Interviewer: A loop tyrosine sits beside glutamate-rich helices on our target, a Holliday junction resolvase from Bacillaceae.

The target sequence is MNYVGIDPSTTTGICVLNEDGEVITTDEVKTDTKEEPQRFIELAEQVVNYIEQGDKVTIEGFSYGSKGQGVSTQYGIGWAIRIKLVELQEMNYIHGYTDVAPSALKKFVTGKGNAAKDIIMRDVFKKWGFENNSNNICDAYALARFGLEKGVE

The starting minibinder is MIRLLKDLYPIVKEKADEKGDKAAQAIAKEKKKYIDKHADDAGAKKATKEDLSILNAFIALFRKLRQ

Here is the predicted structure of the unmutated complex.
């Protein structure tokens, strides 16, 4: 049984930790399909490929209040992934997933949920020695670590 | 994807057997033949269109069997 962190985006971050907190896998998931909603469907289908039976999944919550280009795409990707997670839960492949607000994740990593001074990448390195050039993978690492340390379902 | 499908097959099969649904049993067995034929692809990162078709078939079949 592993802990899976999912950071939804057009290049979705994935990190899989074992029960000892060791990294099994990291990846960035993307699709060549640009047409929506097919793009969302394909991203979600590829993402669930990283989930093994009984895995505990932690996904970053939506950032409500954001405006501008790409907001609808972010919601589409985020919900398509969650729909697939629900389908796997219905089959008892997994027990569910944990939704973690961006501020809760930042507080978990940095100790200061309202501080905007550090990115997750720097603080995961400082706290756990994890280094990766992708912000998406570092966010996914933090999410998987959240699941491991908070005892999620 | 092939690894995920390998893990889903016994879940679908067990439910089909529990319900005594012979049509569901036959469908699951046919999809398993594909999975077994492509077992060498278990480490592949990218799912094929047929892989995804099987994933969706298993989800749909399980939902039917739960009713």
């Amino acid at each position: 049984m592993n802990y899976v962190g999912i950071d939804p985006s057009t290049t979705t971050g994935i990190c899989v930790l074992n029960e000892d907190g060791e990294v099994i896998t990291t990846d960035e998931v993307k699709t060549d399909t640009k047409e929506e909603p097919q793009r969302f469907i394909e991203l979600a289908e590829q993402v669930v490929n990283y989930i093994e039976q009984g895995d505990k999944v932690t996904i970053e919550g939506f950032s409500y209040g954001s405006k501008g280009q790409g907001v609808s795409t972010q919601y589409g990707i985020g919900w398509a992934i969650r729909i697939k997670l629900v389908e796997l839960q219905e089959m008892n492949y997994i027990h569910g997933y944990t939704d973690v607000a961006p501020s809760a994740l930042k507080k978990f990593v940095t100790g200061k949920g309202n501080a905007a001074k550090d990115i997750i990448m720097r603080d995961v390195f400082k706290k756990w020695g994890f280094e990766n050039n992708s912000n998406n993978i570092c966010d996914a690492y933090a999410l998987a670590r959240f699941g491991l340390e908070k005892g999620v379902e | 994807m092939i690894r995920l499908l390998k893990d889903l097959y016994p879940i679908v099969k067990e439910k089909a057997d529990e319900k005594g649904d012979k049509a569901a049993q036959a469908i699951a067995k046919e999809k398993k033949k594909y999975i077994d034929k492509h077992a060498d692809d278990a480490g592949a990162k990218k799912a094929t269109k047929e892989d995804l078709s099987i994933l969706n078939a298993f989800i749909a079949l399980f939902r039917k069997l739960r009713q």

How are mutations judged?

Designer: Structures and outcomes alike come from computer predictions, with nothing measured at the bench. Each trial mutates the parent, the best binder so far.

Interviewer: Take Asp7Pro/Ile59Glu. Asp7, in helix 1, rests against target Tyr93, and Ile59, in helix 3, against target Glu87.

Designer: Predicted affinity decreases sharply, and no reliable pose emerges. Proline may disrupt the helix, while glutamate may repel Glu87.

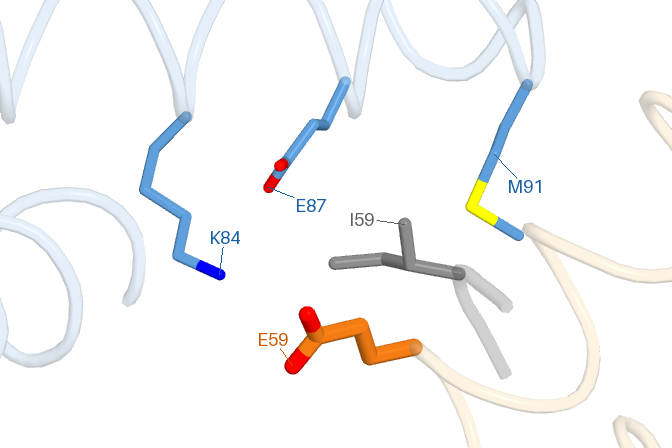
Ile59Glu overlaid on the parent's pose, with the old side chain gray, the new one orange, and target Lys84, Glu87 and Met91 blue. Only one of the repeated predictions is pictured each time, with dashes for its possible hydrogen bonds; a bond that most other predictions lack is treated as absent in the text.

Interviewer: What about Leu4Glu/Asn56Asp? Leu4 touches target Val48 and Tyr93; Asn56 hydrogen-bonds to target Glu45 and Lys84.

Designer: It underperforms badly in silico, without a dependable placement. Plausibly, one new charge spoils a hydrophobic contact and the other repels Glu45.

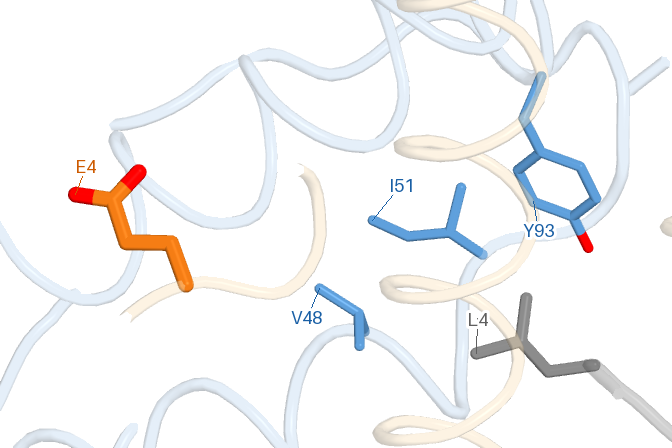
Leu4Glu overlaid on the parent's pose, near target Val48, Ile51 and Tyr93.

Interviewer: And Leu8Phe/Phe62Trp? Leu8 meets target Met91 and Tyr93, while Phe62 meets target Glu90 and Met91.

Designer: Predicted affinity decreases. The pose is uncertain, though either larger side chain could crowd Met91.

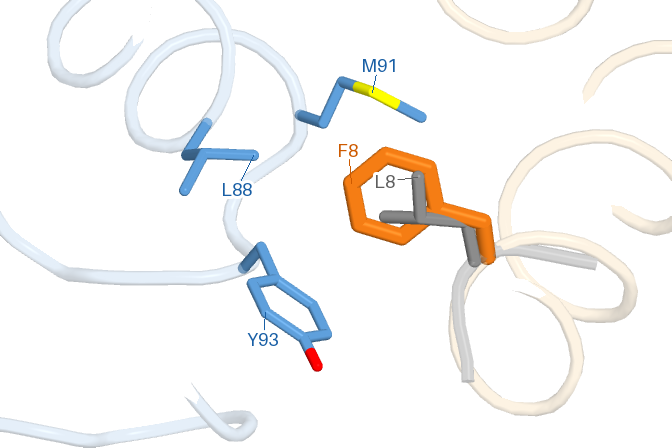
Leu8Phe with target Leu88, Met91 and Tyr93.

Interviewer: In Ala28Leu/Leu52Met, Ala28 in helix 2 has no steady target partner, and Leu52 in helix 3 leans on target Glu45.

Designer: This outperforms the parent in silico, and both mutations carry forward. Leu28 stays off the interface, Met52 keeps the Glu45 contact, and binder Leu8 now reaches target Leu88. Flexible methionine may help the helices settle, but either mutation could be responsible.

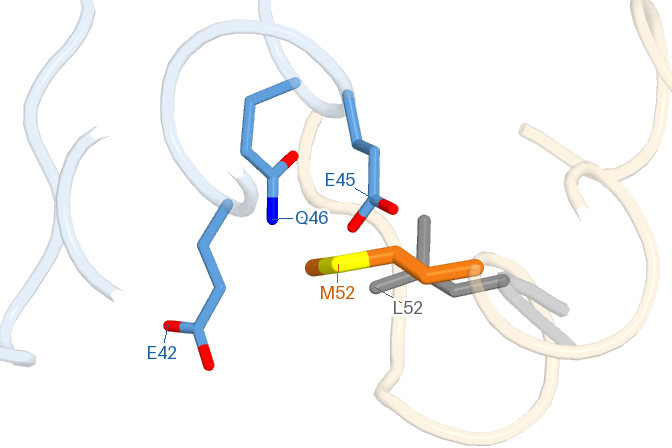
Leu52Met with target Glu42, Glu45 and Gln46.

Interviewer: How does Ile11Phe/Arg66Lys fare? Ile11 touches target Met91, and Arg66 forms a salt bridge with target Glu90.

Designer: There is a large decrease in predicted affinity, with no trustworthy pose. The ring may be too bulky, or the shorter lysine may bridge poorly.

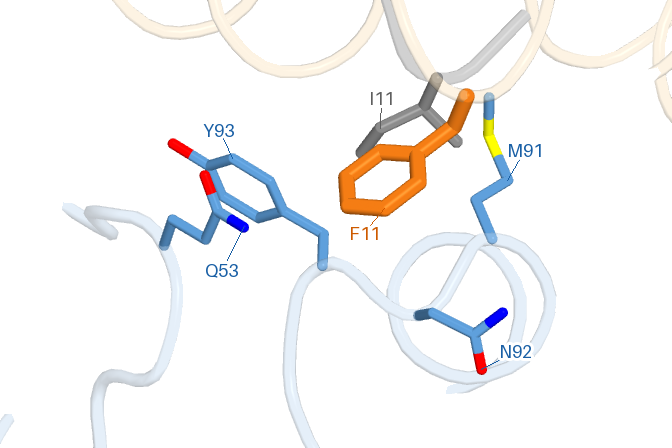
Ile11Phe with target Gln53, Met91, Asn92 and Tyr93.

Interviewer: Consider Lys46Leu/Asn56Leu/Ile59Met. Loop residue Lys46 pairs with target Asp32, Asn56 bonds to target Glu45 and Lys84, and Ile59 lies against target Lys84 and Glu87.

Designer: It underperforms in silico. Leu46 loses the salt bridge, Leu56 touches Glu45 without hydrogen bonding, and the binder loop loses its backbone bonds to target Gln46 and Asn49. Met59 adds target Leu88, but the polar losses probably outweigh that.

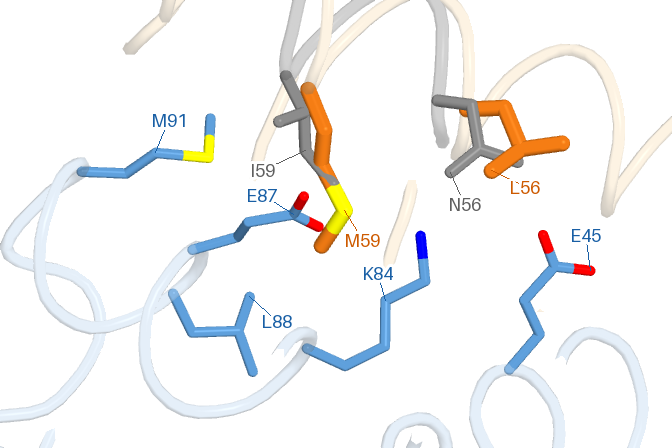
Ile59Met/Asn56Leu with target Glu45, Lys84, Glu87, Leu88 and Met91.

Interviewer: And Ala47Lys/Leu55Gln? Ala47 makes a backbone hydrogen bond to target Gln46; Leu55 grazes target Glu45, Val48 and Lys84.

Designer: Predicted affinity decreases. Gln55 bonds to Lys84, but the loop's backbone bonds disappear and binder Leu8 leaves target Leu88, suggesting a less snug fit.

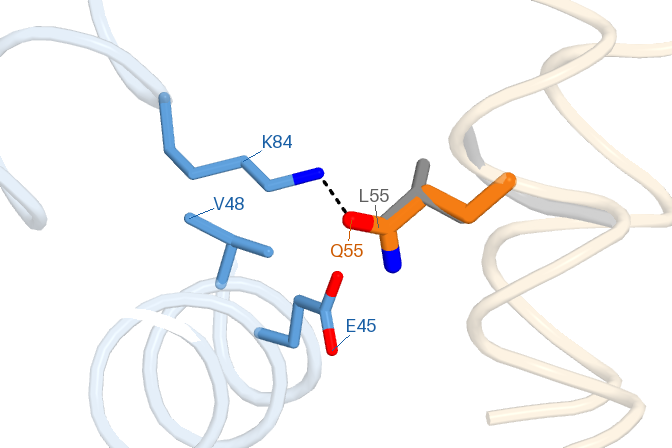
Leu55Gln with target Glu45, Val48 and Lys84.

Interviewer: Leu4Phe/Lys45Thr changes the leucine against target Val48 and Tyr93, and a loop lysine with a backbone bond to target Asn49.

Designer: In silico it underperforms by a wide margin, leaving the placement unresolved. Phenylalanine may not fit leucine's space, or threonine may reshape the loop.

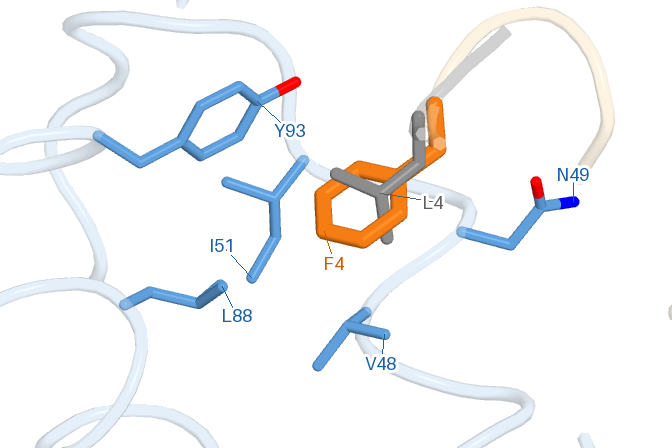
Leu4Phe with target Val48, Asn49, Ile51, Leu88 and Tyr93.

Interviewer: What of Asp51Glu/Ile59Leu, both in helix 3? Asp51 lacks a steady partner; Ile59 contacts target Lys84 and Glu87.

Designer: Predicted affinity increases, making this the parent. Glu51 finds no lasting target contact, Leu59 keeps the same partners, and binder Arg63 stops packing against Glu87. These contacts don't explain the gain.

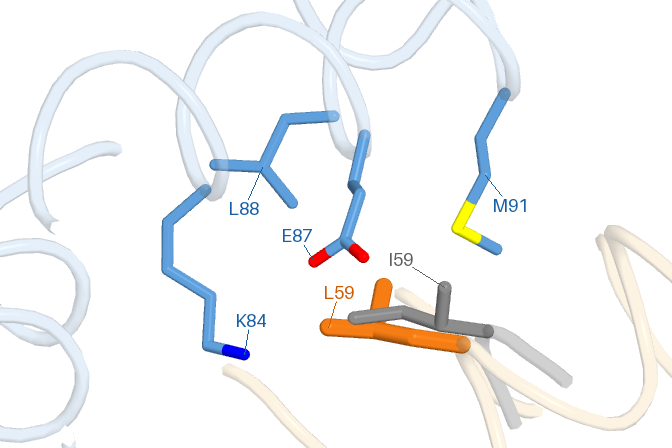
Ile59Leu with target Lys84, Glu87, Leu88 and Met91.

Interviewer: Asp7Val/Leu59Arg replaces that leucine, plus the aspartate now hydrogen-bonded to target Tyr93.

Designer: Predicted affinity decreases steeply, and no convincing pose appears. Valine cannot supply that bond, and arginine may sit poorly beside target Lys84.

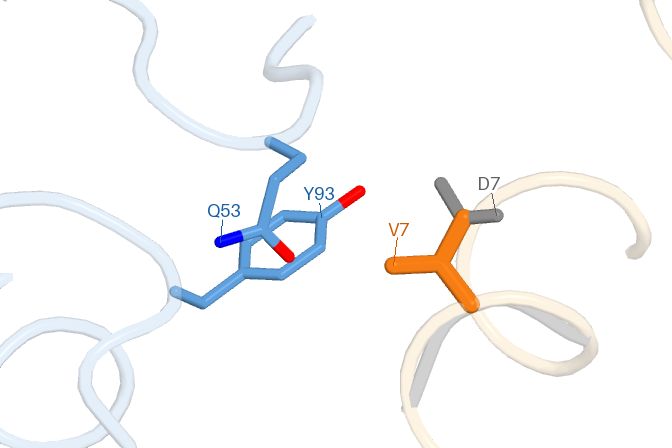
Asp7Val overlaid on the parent's pose, near target Gln53 and Tyr93.

Interviewer: And Leu4Ala/Asp7Val/Lys49Ser? Leu4 touches target Val48 and Tyr93, Asp7 bonds to that tyrosine, and Lys49 pairs with target Glu42.

Designer: It greatly underperforms in silico. Ala4 loses Val48, Val7 touches target Gln53 and Tyr93 without a hydrogen bond, and Ser49 loses the salt bridge. Binder Arg3 trades its hydrogen bonds for a salt bridge with target Glu52. The network around Tyr93 seems to loosen.

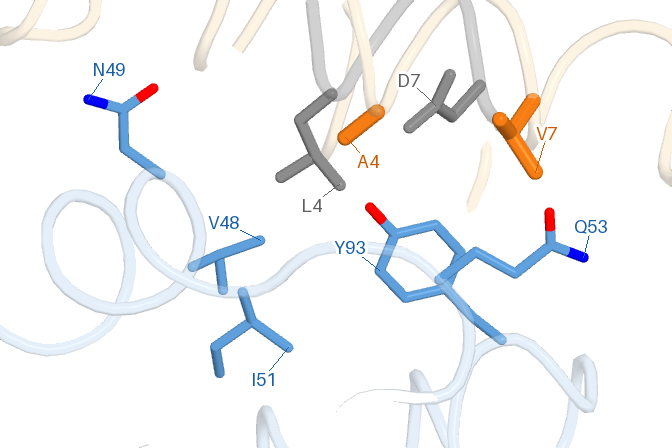
Leu4Ala/Asp7Val with target Val48, Asn49, Ile51, Gln53 and Tyr93.

Interviewer: In Leu8Gln/Ala44Leu, Leu8 nestles among target Leu88, Met91 and Tyr93, while loop residue Ala44 brushes target Asn49.

Designer: A large decrease in predicted affinity follows, with no settled pose. Polar glutamine probably suits that hydrophobic patch poorly, though Leu44 may contribute.

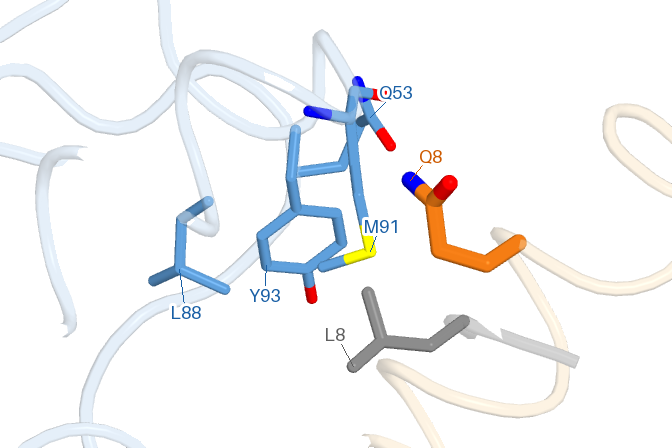
Leu8Gln with target Gln53, Leu88, Met91 and Tyr93.

Interviewer: How about Leu59Glu/Arg66Ala? Leu59 rests on target Lys84 and Glu87, and Arg66 on target Glu90.

Designer: It underperforms severely in silico and cannot be placed reliably. Adding an acid and removing a base likely disfavors this acidic helix.

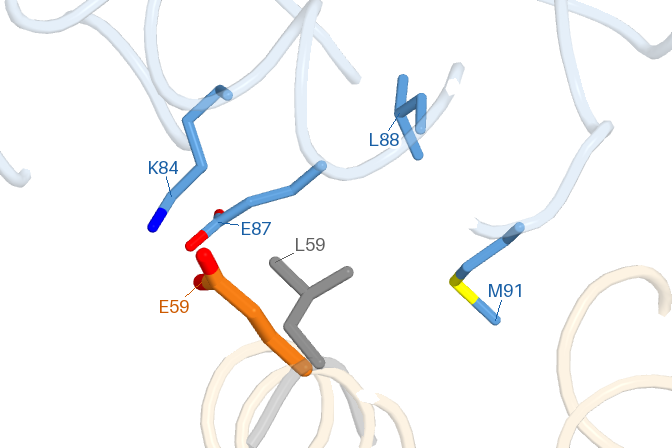
Leu59Glu overlaid on the parent's pose, near target Lys84, Glu87, Leu88 and Met91.

Interviewer: Met52His/Leu59Ile/Arg66Lys alters those same positions, plus the methionine now touching target Glu42, Glu45 and Gln46.

Designer: Predicted affinity decreases. His52 keeps only Glu45, adding a hydrogen bond, Ile59 keeps only target Glu87, and Lys66 scarcely reaches target Glu90. Binder Met1 and Leu4 lose target Asn49 and Val48, respectively. Gains elsewhere, including a salt bridge from binder Lys45 to target Asp27, apparently don't compensate.

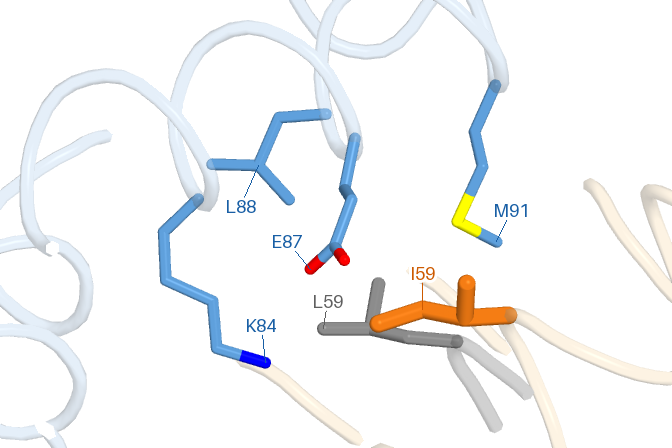
Leu59Ile with target Lys84, Glu87, Leu88 and Met91.

Interviewer: And Lys46Ser/Phe62Tyr? Lys46 pairs with target Asp32; Phe62 lies on target Met91.

Designer: This underperforms in silico. Tyr62 retains Met91, while Ser46 only skims target Gln46. The lost salt bridge is a plausible cause, although tyrosine's hydroxyl could also matter.

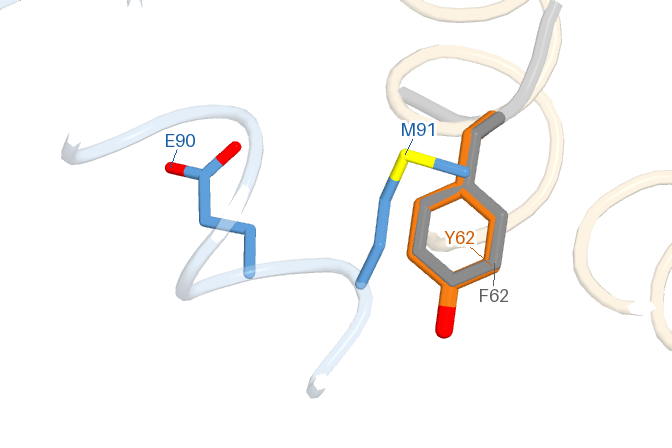
Phe62Tyr with target Glu90 and Met91.

Interviewer: What about Leu5Asn/Lys22Glu/Leu59Ile? Leu5 in helix 1 and Lys22 in helix 2 lack steady target contacts; Leu59 touches target Lys84 and Glu87.

Designer: Predicted affinity increases, and all three mutations are kept. Asn5 and Glu22 remain off the interface, Ile59 holds both partners, and binder Arg63 packs against Glu87 again. Isoleucine at 59 accompanies both gains and losses, so the other mutations may matter, perhaps through the binder's fold.

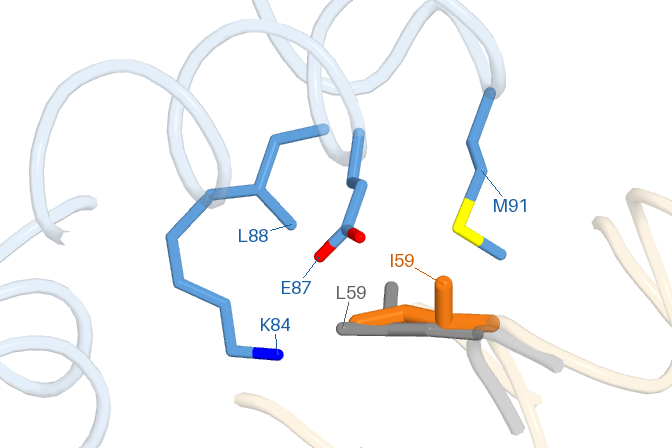
Leu59Ile with target Lys84, Glu87, Leu88 and Met91.

Interviewer: Which design is best overall?

Designer: That one, carrying Leu5Asn/Lys22Glu/Ala28Leu/Asp51Glu/Leu52Met. It far outperforms the start in silico, with a confidently predicted interface.

Its sequence is MIRLNKDLYPIVKEKADEKGDEAAQAILKEKKKYIDKHADDAGAKKATKEEMSILNAFIALFRKLRQ

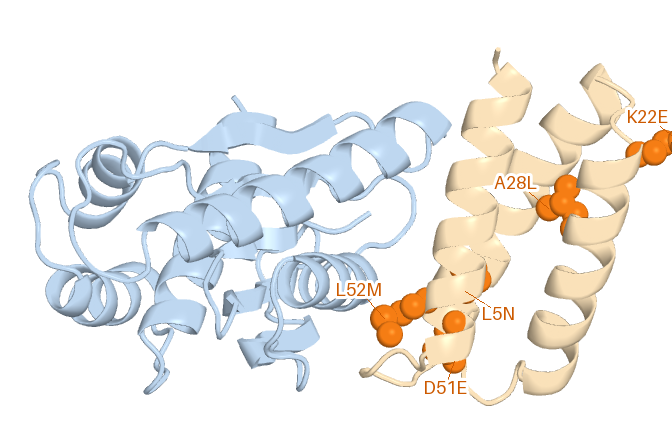
The final complex, with the target pale blue, the binder pale orange and side chains that differ from the start as orange spheres.

Interviewer: So what does this target want from a binder?

Designer: Mutations come in groups here, so individual preferences are inferences. In helix 1, the predictions favor aliphatic Leu4, Leu8 and Ile11 against the target patch of Val48, Leu88, Met91 and Tyr93, with binder Arg3 and Asp7 hydrogen-bonding to that tyrosine. In the binder loop, they favor backbone bonds to target Gln46 and Asn49, and Lys46 paired with target Asp32.

In helix 3, they favor methionine at 52 against target Glu45, Asn56 bridging target Glu45 and Lys84, isoleucine or leucine at 59, and Phe62 on target Met91. Arginines at 63 and 66 complement target Glu87 and Glu90. They disfavor aromatic bulk at 4, 8 and 11, small or polar replacements in that patch, proline in helix 1, either charge at 59, and giving up established hydrogen bonds for extra packing.